Biochemist: The target is a PqqD family protein from Gammaproteobacteria incertae sedis: MKMDLDKTKYFFRIVPFNAEGEQISVIDVLENFSANELDAWLGTVVALADGQHTVQELFDHLGGHYEAGPPESFETTLGSVFDRLLEAEVIRLGDEQVELPEYLAVPFNLQERETAIESMVSDGYITQEHLTKH

The starting binder is a nanobody: QVQLQESGGGLVQAGGSLRLSCAASGTISSIQFAGWYRQAPGKERELVASIFRNRKTKYADSVKGRFTISRDNAKNTVYLQMNSLKPEDTAVYYCAVLPRESSLSYADLIYWGQGTQVTVSS

Folding the sequences together gives this model.
Amino acid sequence: MKMDLDKTKYFFRIVPFNAEGEQISVIDVLENFSANELDAWLGTVVALADGQHTVQELFDHLGGHYEAGPPESFETTLGSVFDRLLEAEVIRLGDEQVELPEYLAVPFNLQERETAIESMVSDGYITQEHLTKH
Amino acid sequence: QVQLQESGGGLVQAGGSLRLSCAASGTISSIQFAGWYRQAPGKERELVASIFRNRKTKYADSVKGRFTISRDNAKNTVYLQMNSLKPEDTAVYYCAVLPRESSLSYADLIYWGQGTQVTVSS
């Protein structure tokens, strides 16, 4: 049973991501920073999950690309994409705009890896114990 | 769309200085992240310096103490001051800019300059 999506909430990433052209991947920090490629729908939501937009704004923006209006399945498809990302803890919803830390705000592949990891440890996003096991 | 205009490259003697500029124009209100990258022939592109919206800066070890990245938010422009230049700094330098707020356009998250040549003679 799908949960009702509150489109007034802001959506934002809670995992790092890579942006290589149009290919978006999410980074699993607990699996030696392995990259997991996303399909186009999932990738679009993750790439735009900057904490500065509501879910409704995204629906309106993407739906607006259809000259005759979005297809009948549009609402269900995008809603399902959100459900999958929320259940996988790739994104989160919040009542207000969110300022992401650098390692979530900027594609991980554009940053200096060791410095980004130092920031993650300093912020408590990951622990030093996780790093030494890998 | 966002356009980047790079300038300031050229030929300089070892020990000299250059200042690179990267001006962002178009549909952009502020810069979340900007970085300078360089690529020498036959080598991979490498991060030289980066600056975040909160003005935190990061540098490659090879340029620390010699290069300074800065930004002018009013002009949406990022600078790289390069002092004490060495022949090994010879490369094409590229700026990359990530806007703070996406236009909600799928097409482009990161904008890249066309590159500017820096050549340091001995």

Where do they meet?

Structural biologist: Numbering each chain sequentially, the binder's CDR3 reaches target Phe17 on a strand and Thr44, Leu48 and His61 on helices. CDR1, CDR2, CDR3 and framework residues share the target stretch from Glu99 to Thr115, which mixes acidic and hydrophobic side chains. All structures and outcomes here are computed predictions, untested by experiment.

Biochemist: Round one is Phe33→Tyr in the binder's CDR1, where the ring rests on target Val106. What happens?

Structural biologist: By the model, it is less likely to bind, so Phe stays. Tyrosine still meets Val106, and its hydroxyl may be unwelcome on this nonpolar surface.

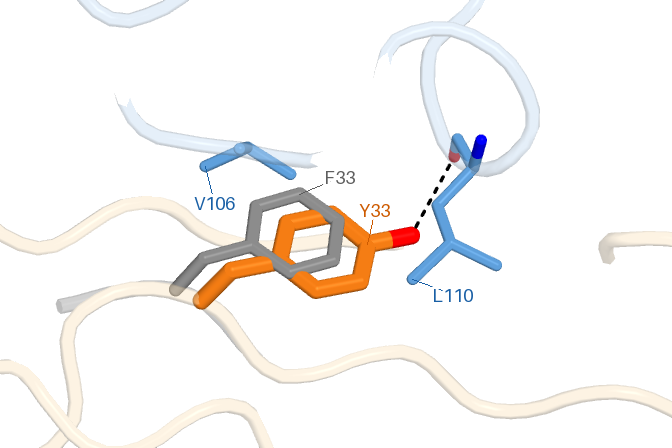
Phe33→Tyr beside target Val106 and Leu110, with the old side chain gray, the new one orange and target residues blue, as in every close-up. Only one of the repeated predictions is pictured each time, with dashes for its possible hydrogen bonds; a bond that most other predictions lack is treated as absent in the text.

Biochemist: What about Tyr106→Ile in CDR3? The tyrosine lies against target Thr44.

Structural biologist: Binding becomes much more likely in the prediction, making this the best design so far. Isoleucine keeps Thr44 and adds target Glu22, Ile24 and Ala47. A compact hydrophobic side chain seems to fit between strand and helix better than a long, flat phenol.

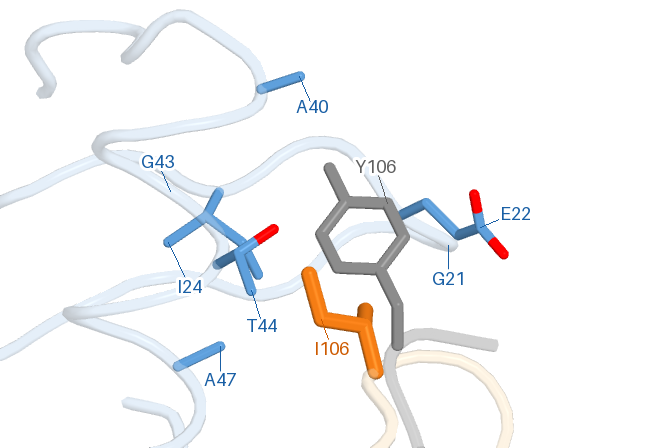
Tyr106→Ile with target Glu22, Ile24, Thr44 and Ala47.

Biochemist: Next is Leu104→His in CDR3. The leucine touches target Leu48, His53 and His61, and its backbone hydrogen-bonds to His61.

Structural biologist: The model finds this less likely to bind than the Ile106 design. Histidine preserves the hydrogen bond and the His61 contact but loses Leu48 and His53. A polar ring probably fills this space poorly.

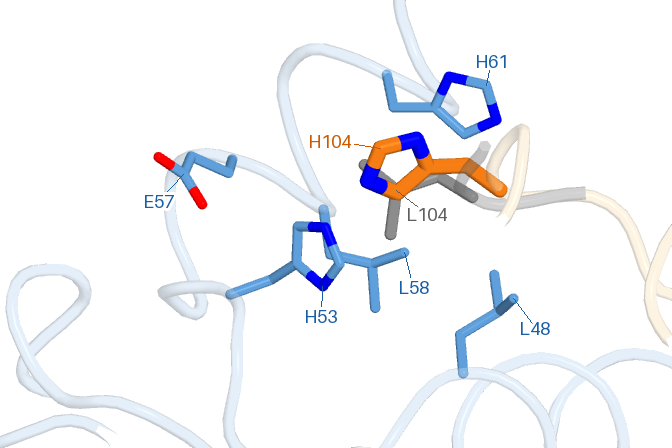
Leu104→His among target Leu48, His53, Glu57, Leu58 and His61.

Biochemist: And Leu104→Asp, replacing that same leucine?

Structural biologist: Its predicted chance of binding falls sharply. Of the leucine's contacts, only the backbone hydrogen bond survives, and binder Ile106 loses target Ala47. A short, charged group likely pays for shedding water while offering little hydrophobic surface. Leucine remains.

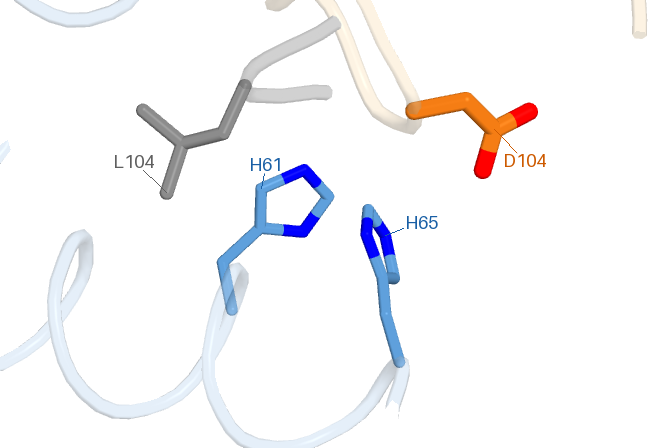
Leu104→Asp near target His61 and His65, with the old binder superimposed on the new pose.

Biochemist: In CDR2, binder Lys58 leans on target Thr115. What does Lys58→Asn do?

Structural biologist: That design is more likely to bind, by the model, and becomes the best design so far. Asparagine hydrogen-bonds to Thr115 and also touches target Glu112, so a short amide may suit this spot better than a flexible lysine. Elsewhere, binder Ser102 gains a hydrogen bond to target Asp50, while some contacts go, including binder Arg53's salt bridge to target Glu99.

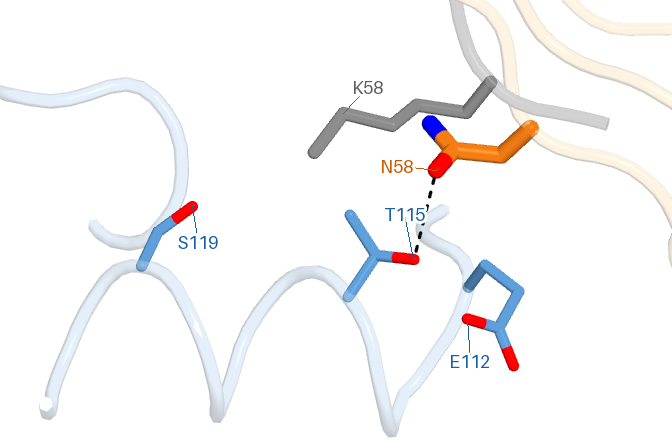
Lys58→Asn with target Glu112, Thr115 and Ser119.

Biochemist: With Asn58 in place, binder Leu104 contacts target His53, Glu57, Leu58 and His61, still with its backbone hydrogen bond. How does Leu104→Ala compare?

Structural biologist: It is predicted to be less likely to bind and is dropped. Alanine touches only His61, and the hydrogen bond disappears. A methyl group is presumably too short to span the site.

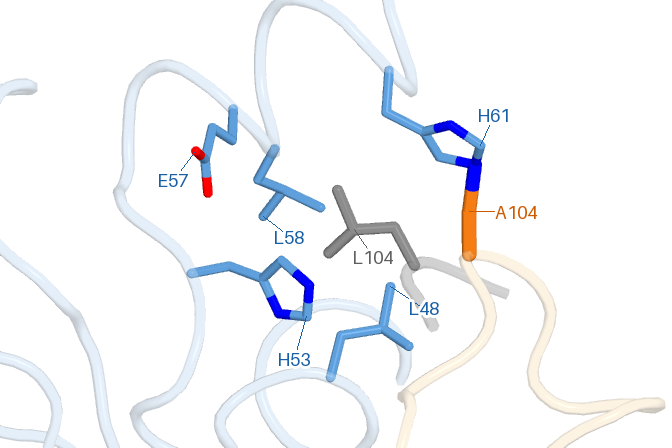
Leu104→Ala among target Leu48, His53, Glu57, Leu58 and His61.

Biochemist: Then Leu109→Pro in CDR3, where the leucine sits against target Phe17?

Structural biologist: The model makes binding far less likely, so we keep Leu. Proline meets target Ala19 instead of Phe17, and binder Leu47 loses target Glu112. Giving up the aromatic partner may be the cost, and proline's constrained backbone could also disturb the loop.

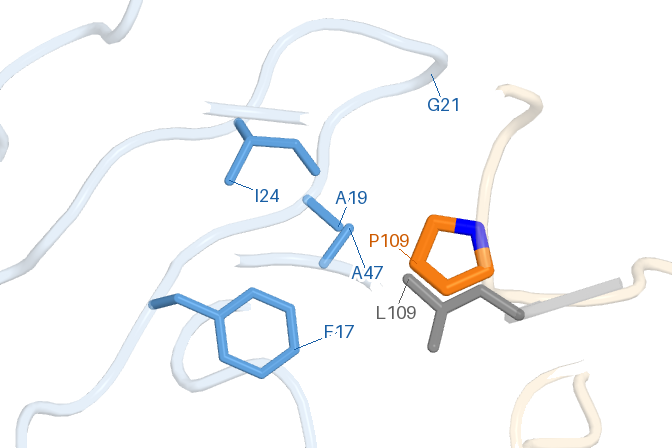
Leu109→Pro near target Phe17, Ala19, Ile24 and Ala47.

Biochemist: Binder Phe33 now touches both Val106 and Leu110 of the target. What comes of Phe33→Ala?

Structural biologist: A design much less likely to bind, according to the model. Alanine retains Val106 but cannot reach Leu110, and binder Ser102 loses target Gln52 and His53. Removing the ring probably leaves a hydrophobic patch poorly covered. Phe stays.

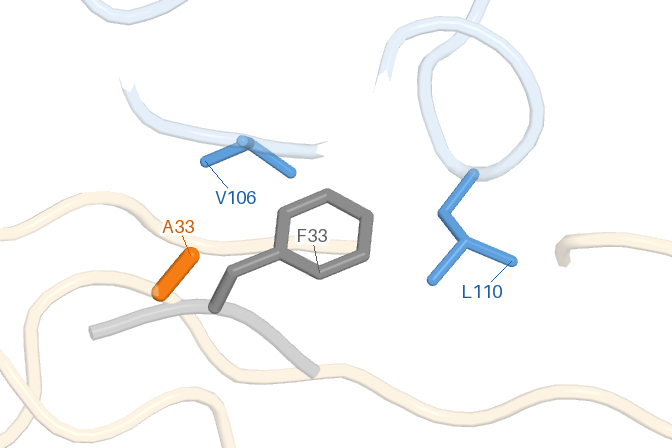
Phe33→Ala beside target Val106 and Leu110.

Biochemist: Consider Leu104→Ile, again at the leucine lying between target His53, Glu57, Leu58 and His61.

Structural biologist: The computed likelihood of binding goes down, and leucine is retained. Isoleucine keeps only its contact with His61, without the backbone hydrogen bond. Since these residues are isomers, shape appears to matter as well as hydrophobicity: isoleucine branches closer to the backbone.

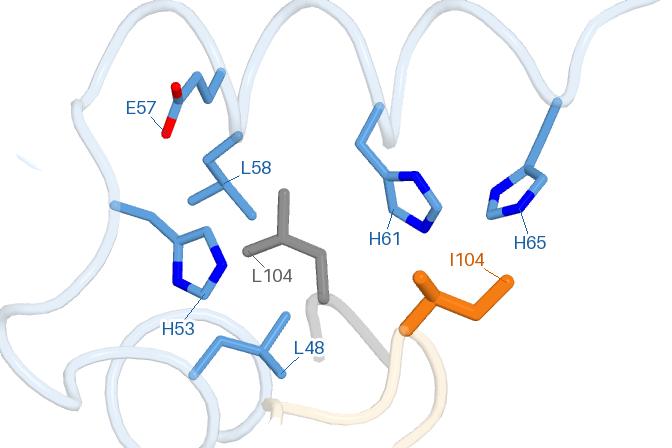
Leu104→Ile among target Leu48, His53, Glu57, Leu58 and His61.

Biochemist: This round combines Gln32→Arg/Arg100→Leu. Binder Gln32, in CDR1, has no consistent partner, and Arg100, in CDR3, only grazes target Glu99.

Structural biologist: Together they make the nanobody more likely to bind in the model, and both enter the best design so far. Arg32 forms salt bridges with target Glu99 and Glu102 and lies against target Ala105 and Val106. Binder Leu100 makes no lasting contact. A positive charge suits that acidic patch, but neither mutation appears alone, so the credit cannot be assigned.

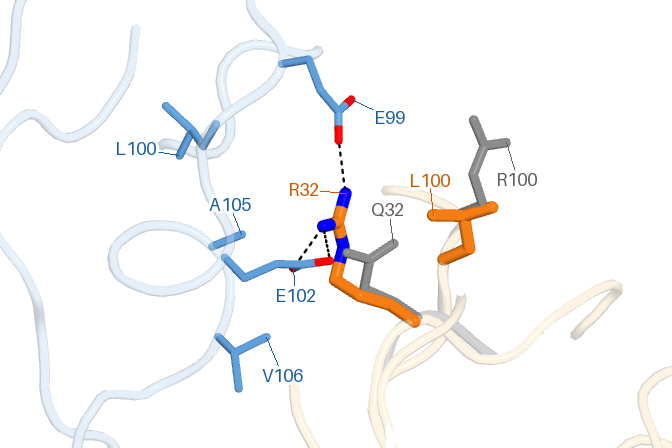
Gln32→Arg/Arg100→Leu with target Glu99, Glu102, Ala105 and Val106.

Biochemist: What about Ser103→Ala/Leu109→Lys in CDR3? The serine brushes target Leu48 and His53, and the leucine rests on target Phe17.

Structural biologist: The pair is far less likely to bind, the model says, and neither is kept. Neither new residue holds a contact, and binder Asn58 loses target Glu112 and Thr115. Trading a hydrophobic partner of Phe17 for a charge is a plausible cause, though the serine change may contribute.

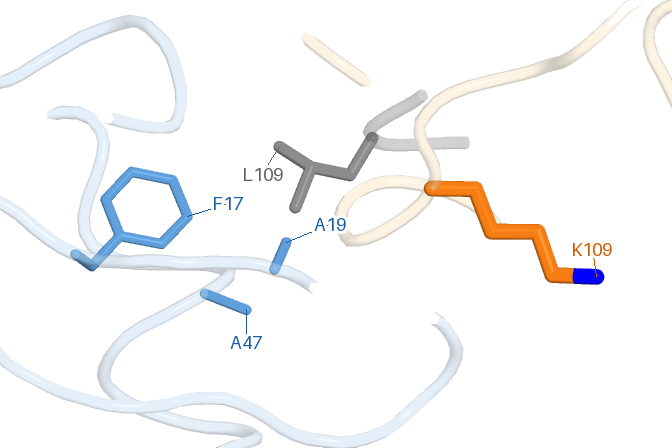
Leu109→Lys near target Phe17, Ala19 and Ala47.

Biochemist: And Leu109→Tyr alone, replacing that partner of target Phe17?

Structural biologist: Predicted binding becomes much less likely. Tyrosine loses Phe17 and only skims target Ala47, while binder Ile106 loses target Ile24. The ring may be too bulky to sit where leucine does, so leucine stays.

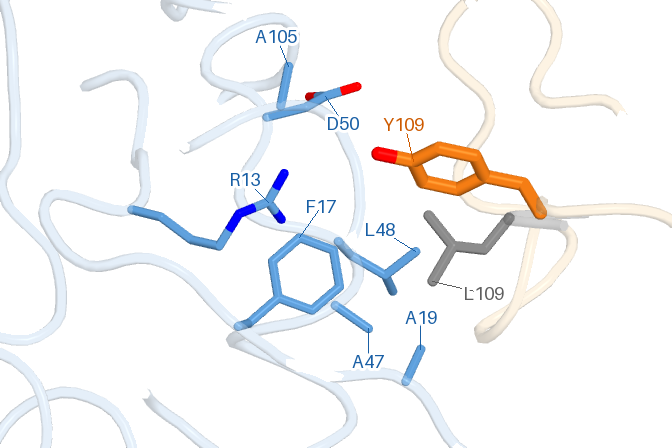
Leu109→Tyr with target Phe17, Ala19, Ala47 and Leu48.

Biochemist: In CDR2, binder Lys56 makes only glancing contact with target Thr115 and Ser119. How does Lys56→Tyr fare?

Structural biologist: It comes out far less likely to bind in the model and is discarded. Tyrosine just reaches target Glu102, while binder Arg32 loses its salt bridge to that residue and its contacts with target Ala105 and Val106. Lysine's own contacts explain little, so the harm may be indirect, through Arg32.

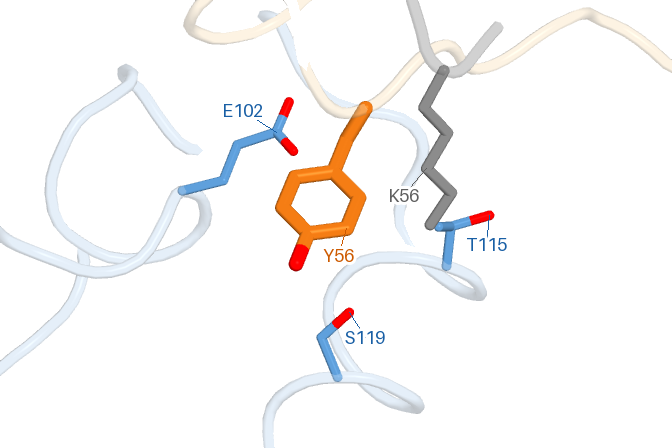
Lys56→Tyr near target Glu102, Thr115 and Ser119.

Biochemist: Binder Ile106 currently touches target Ile24 and Ala47. What does Ile106→Met change?

Structural biologist: By the model, it is about as likely to bind, so Ile remains. Methionine keeps both partners and adds target Thr44 and Leu48. Either hydrophobic chain seems adequate, and the extra reach may be offset by methionine's flexibility.

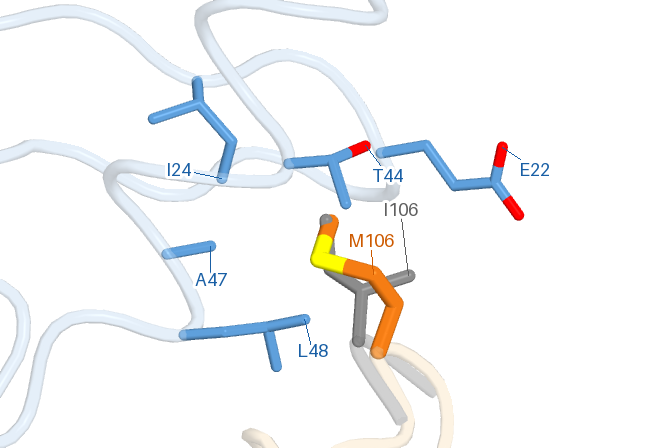
Ile106→Met with target Ile24, Thr44, Ala47 and Leu48.

Biochemist: Next door, binder Ser105 lightly touches target Leu48 and His61. What about Ser105→Asn?

Structural biologist: The predicted chance of binding is essentially unchanged, and serine stays. Asparagine hydrogen-bonds to His61, but binder Ile106 loses target Ile24. The gain and loss may cancel.

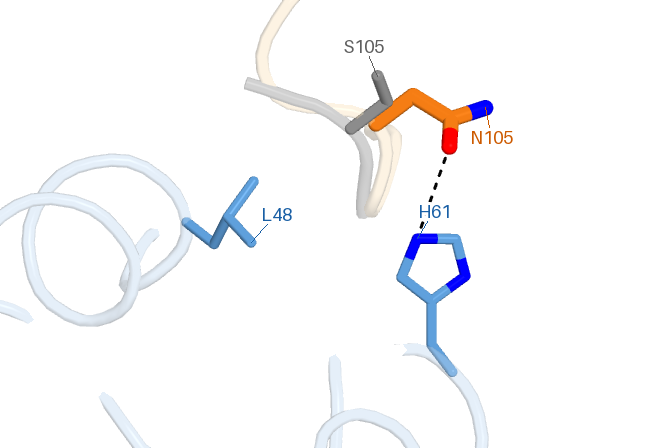
Ser105→Asn beside target Leu48 and His61.

Biochemist: And Phe33→His, at the binder ring spanning target Val106 and Leu110?

Structural biologist: The model judges it much less likely to bind, leaving Phe in place. Histidine keeps Val106 but loses Leu110. Its ring is probably too small and polar for this patch.

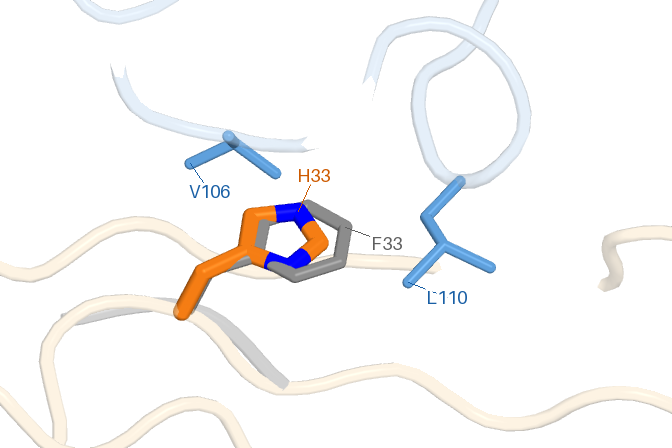
Phe33→His beside target Val106 and Leu110.

Biochemist: Which design is best overall?

Structural biologist: The one carrying Gln32→Arg/Lys58→Asn/Arg100→Leu/Tyr106→Ile. The model finds it far more likely to bind than the starting nanobody and is confident in its interface. Its sequence is: QVQLQESGGGLVQAGGSLRLSCAASGTISSIRFAGWYRQAPGKERELVASIFRNRKTNYADSVKGRFTISRDNAKNTVYLQMNSLKPEDTAVYYCAVLPLESSLSIADLIYWGQGTQVTVSS

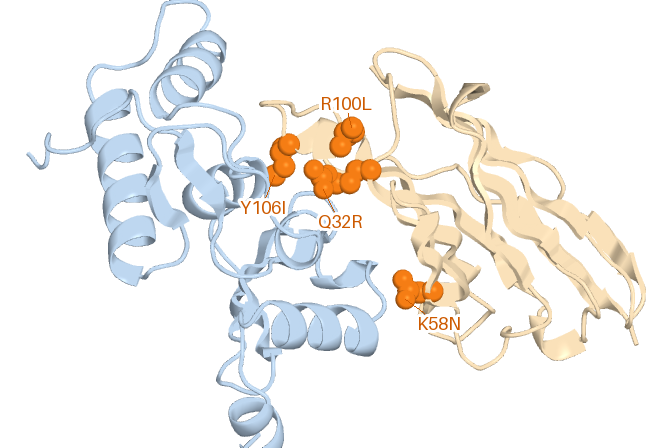
The whole final complex, with the target pale blue, the binder pale orange and the side chains that differ from the start as orange spheres.

Biochemist: So what does this target want from a binder?

Structural biologist: The predictions favor closely fitted hydrophobic side chains. That means binder Phe33 over target Val106 and Leu110, Leu104 among target His53, Leu58 and His61, Leu109 against target Phe17, and Ile or Met at binder 106 against target Ile24 and Ala47. Binder Tyr37, Leu98, Ile110 and Trp112 also cover the target's Val106, Pro107 and Leu110 patch, though no round varies them.

For polar contacts, they favor binder Asn58 hydrogen-bonding to target Thr115, and positive charge facing target Glu99 and Glu102. Binder Arg53 and Arg32 supply that charge, the latter assessed only together with binder Leu100.

On the binder, they disfavor smaller or more polar residues at 33, polar, short or beta-branched ones at 104, proline, tyrosine and probably lysine at 109, and tyrosine at 56 or 106. An added contact is no guarantee of a better prediction, so check what the rest of the interface gives up.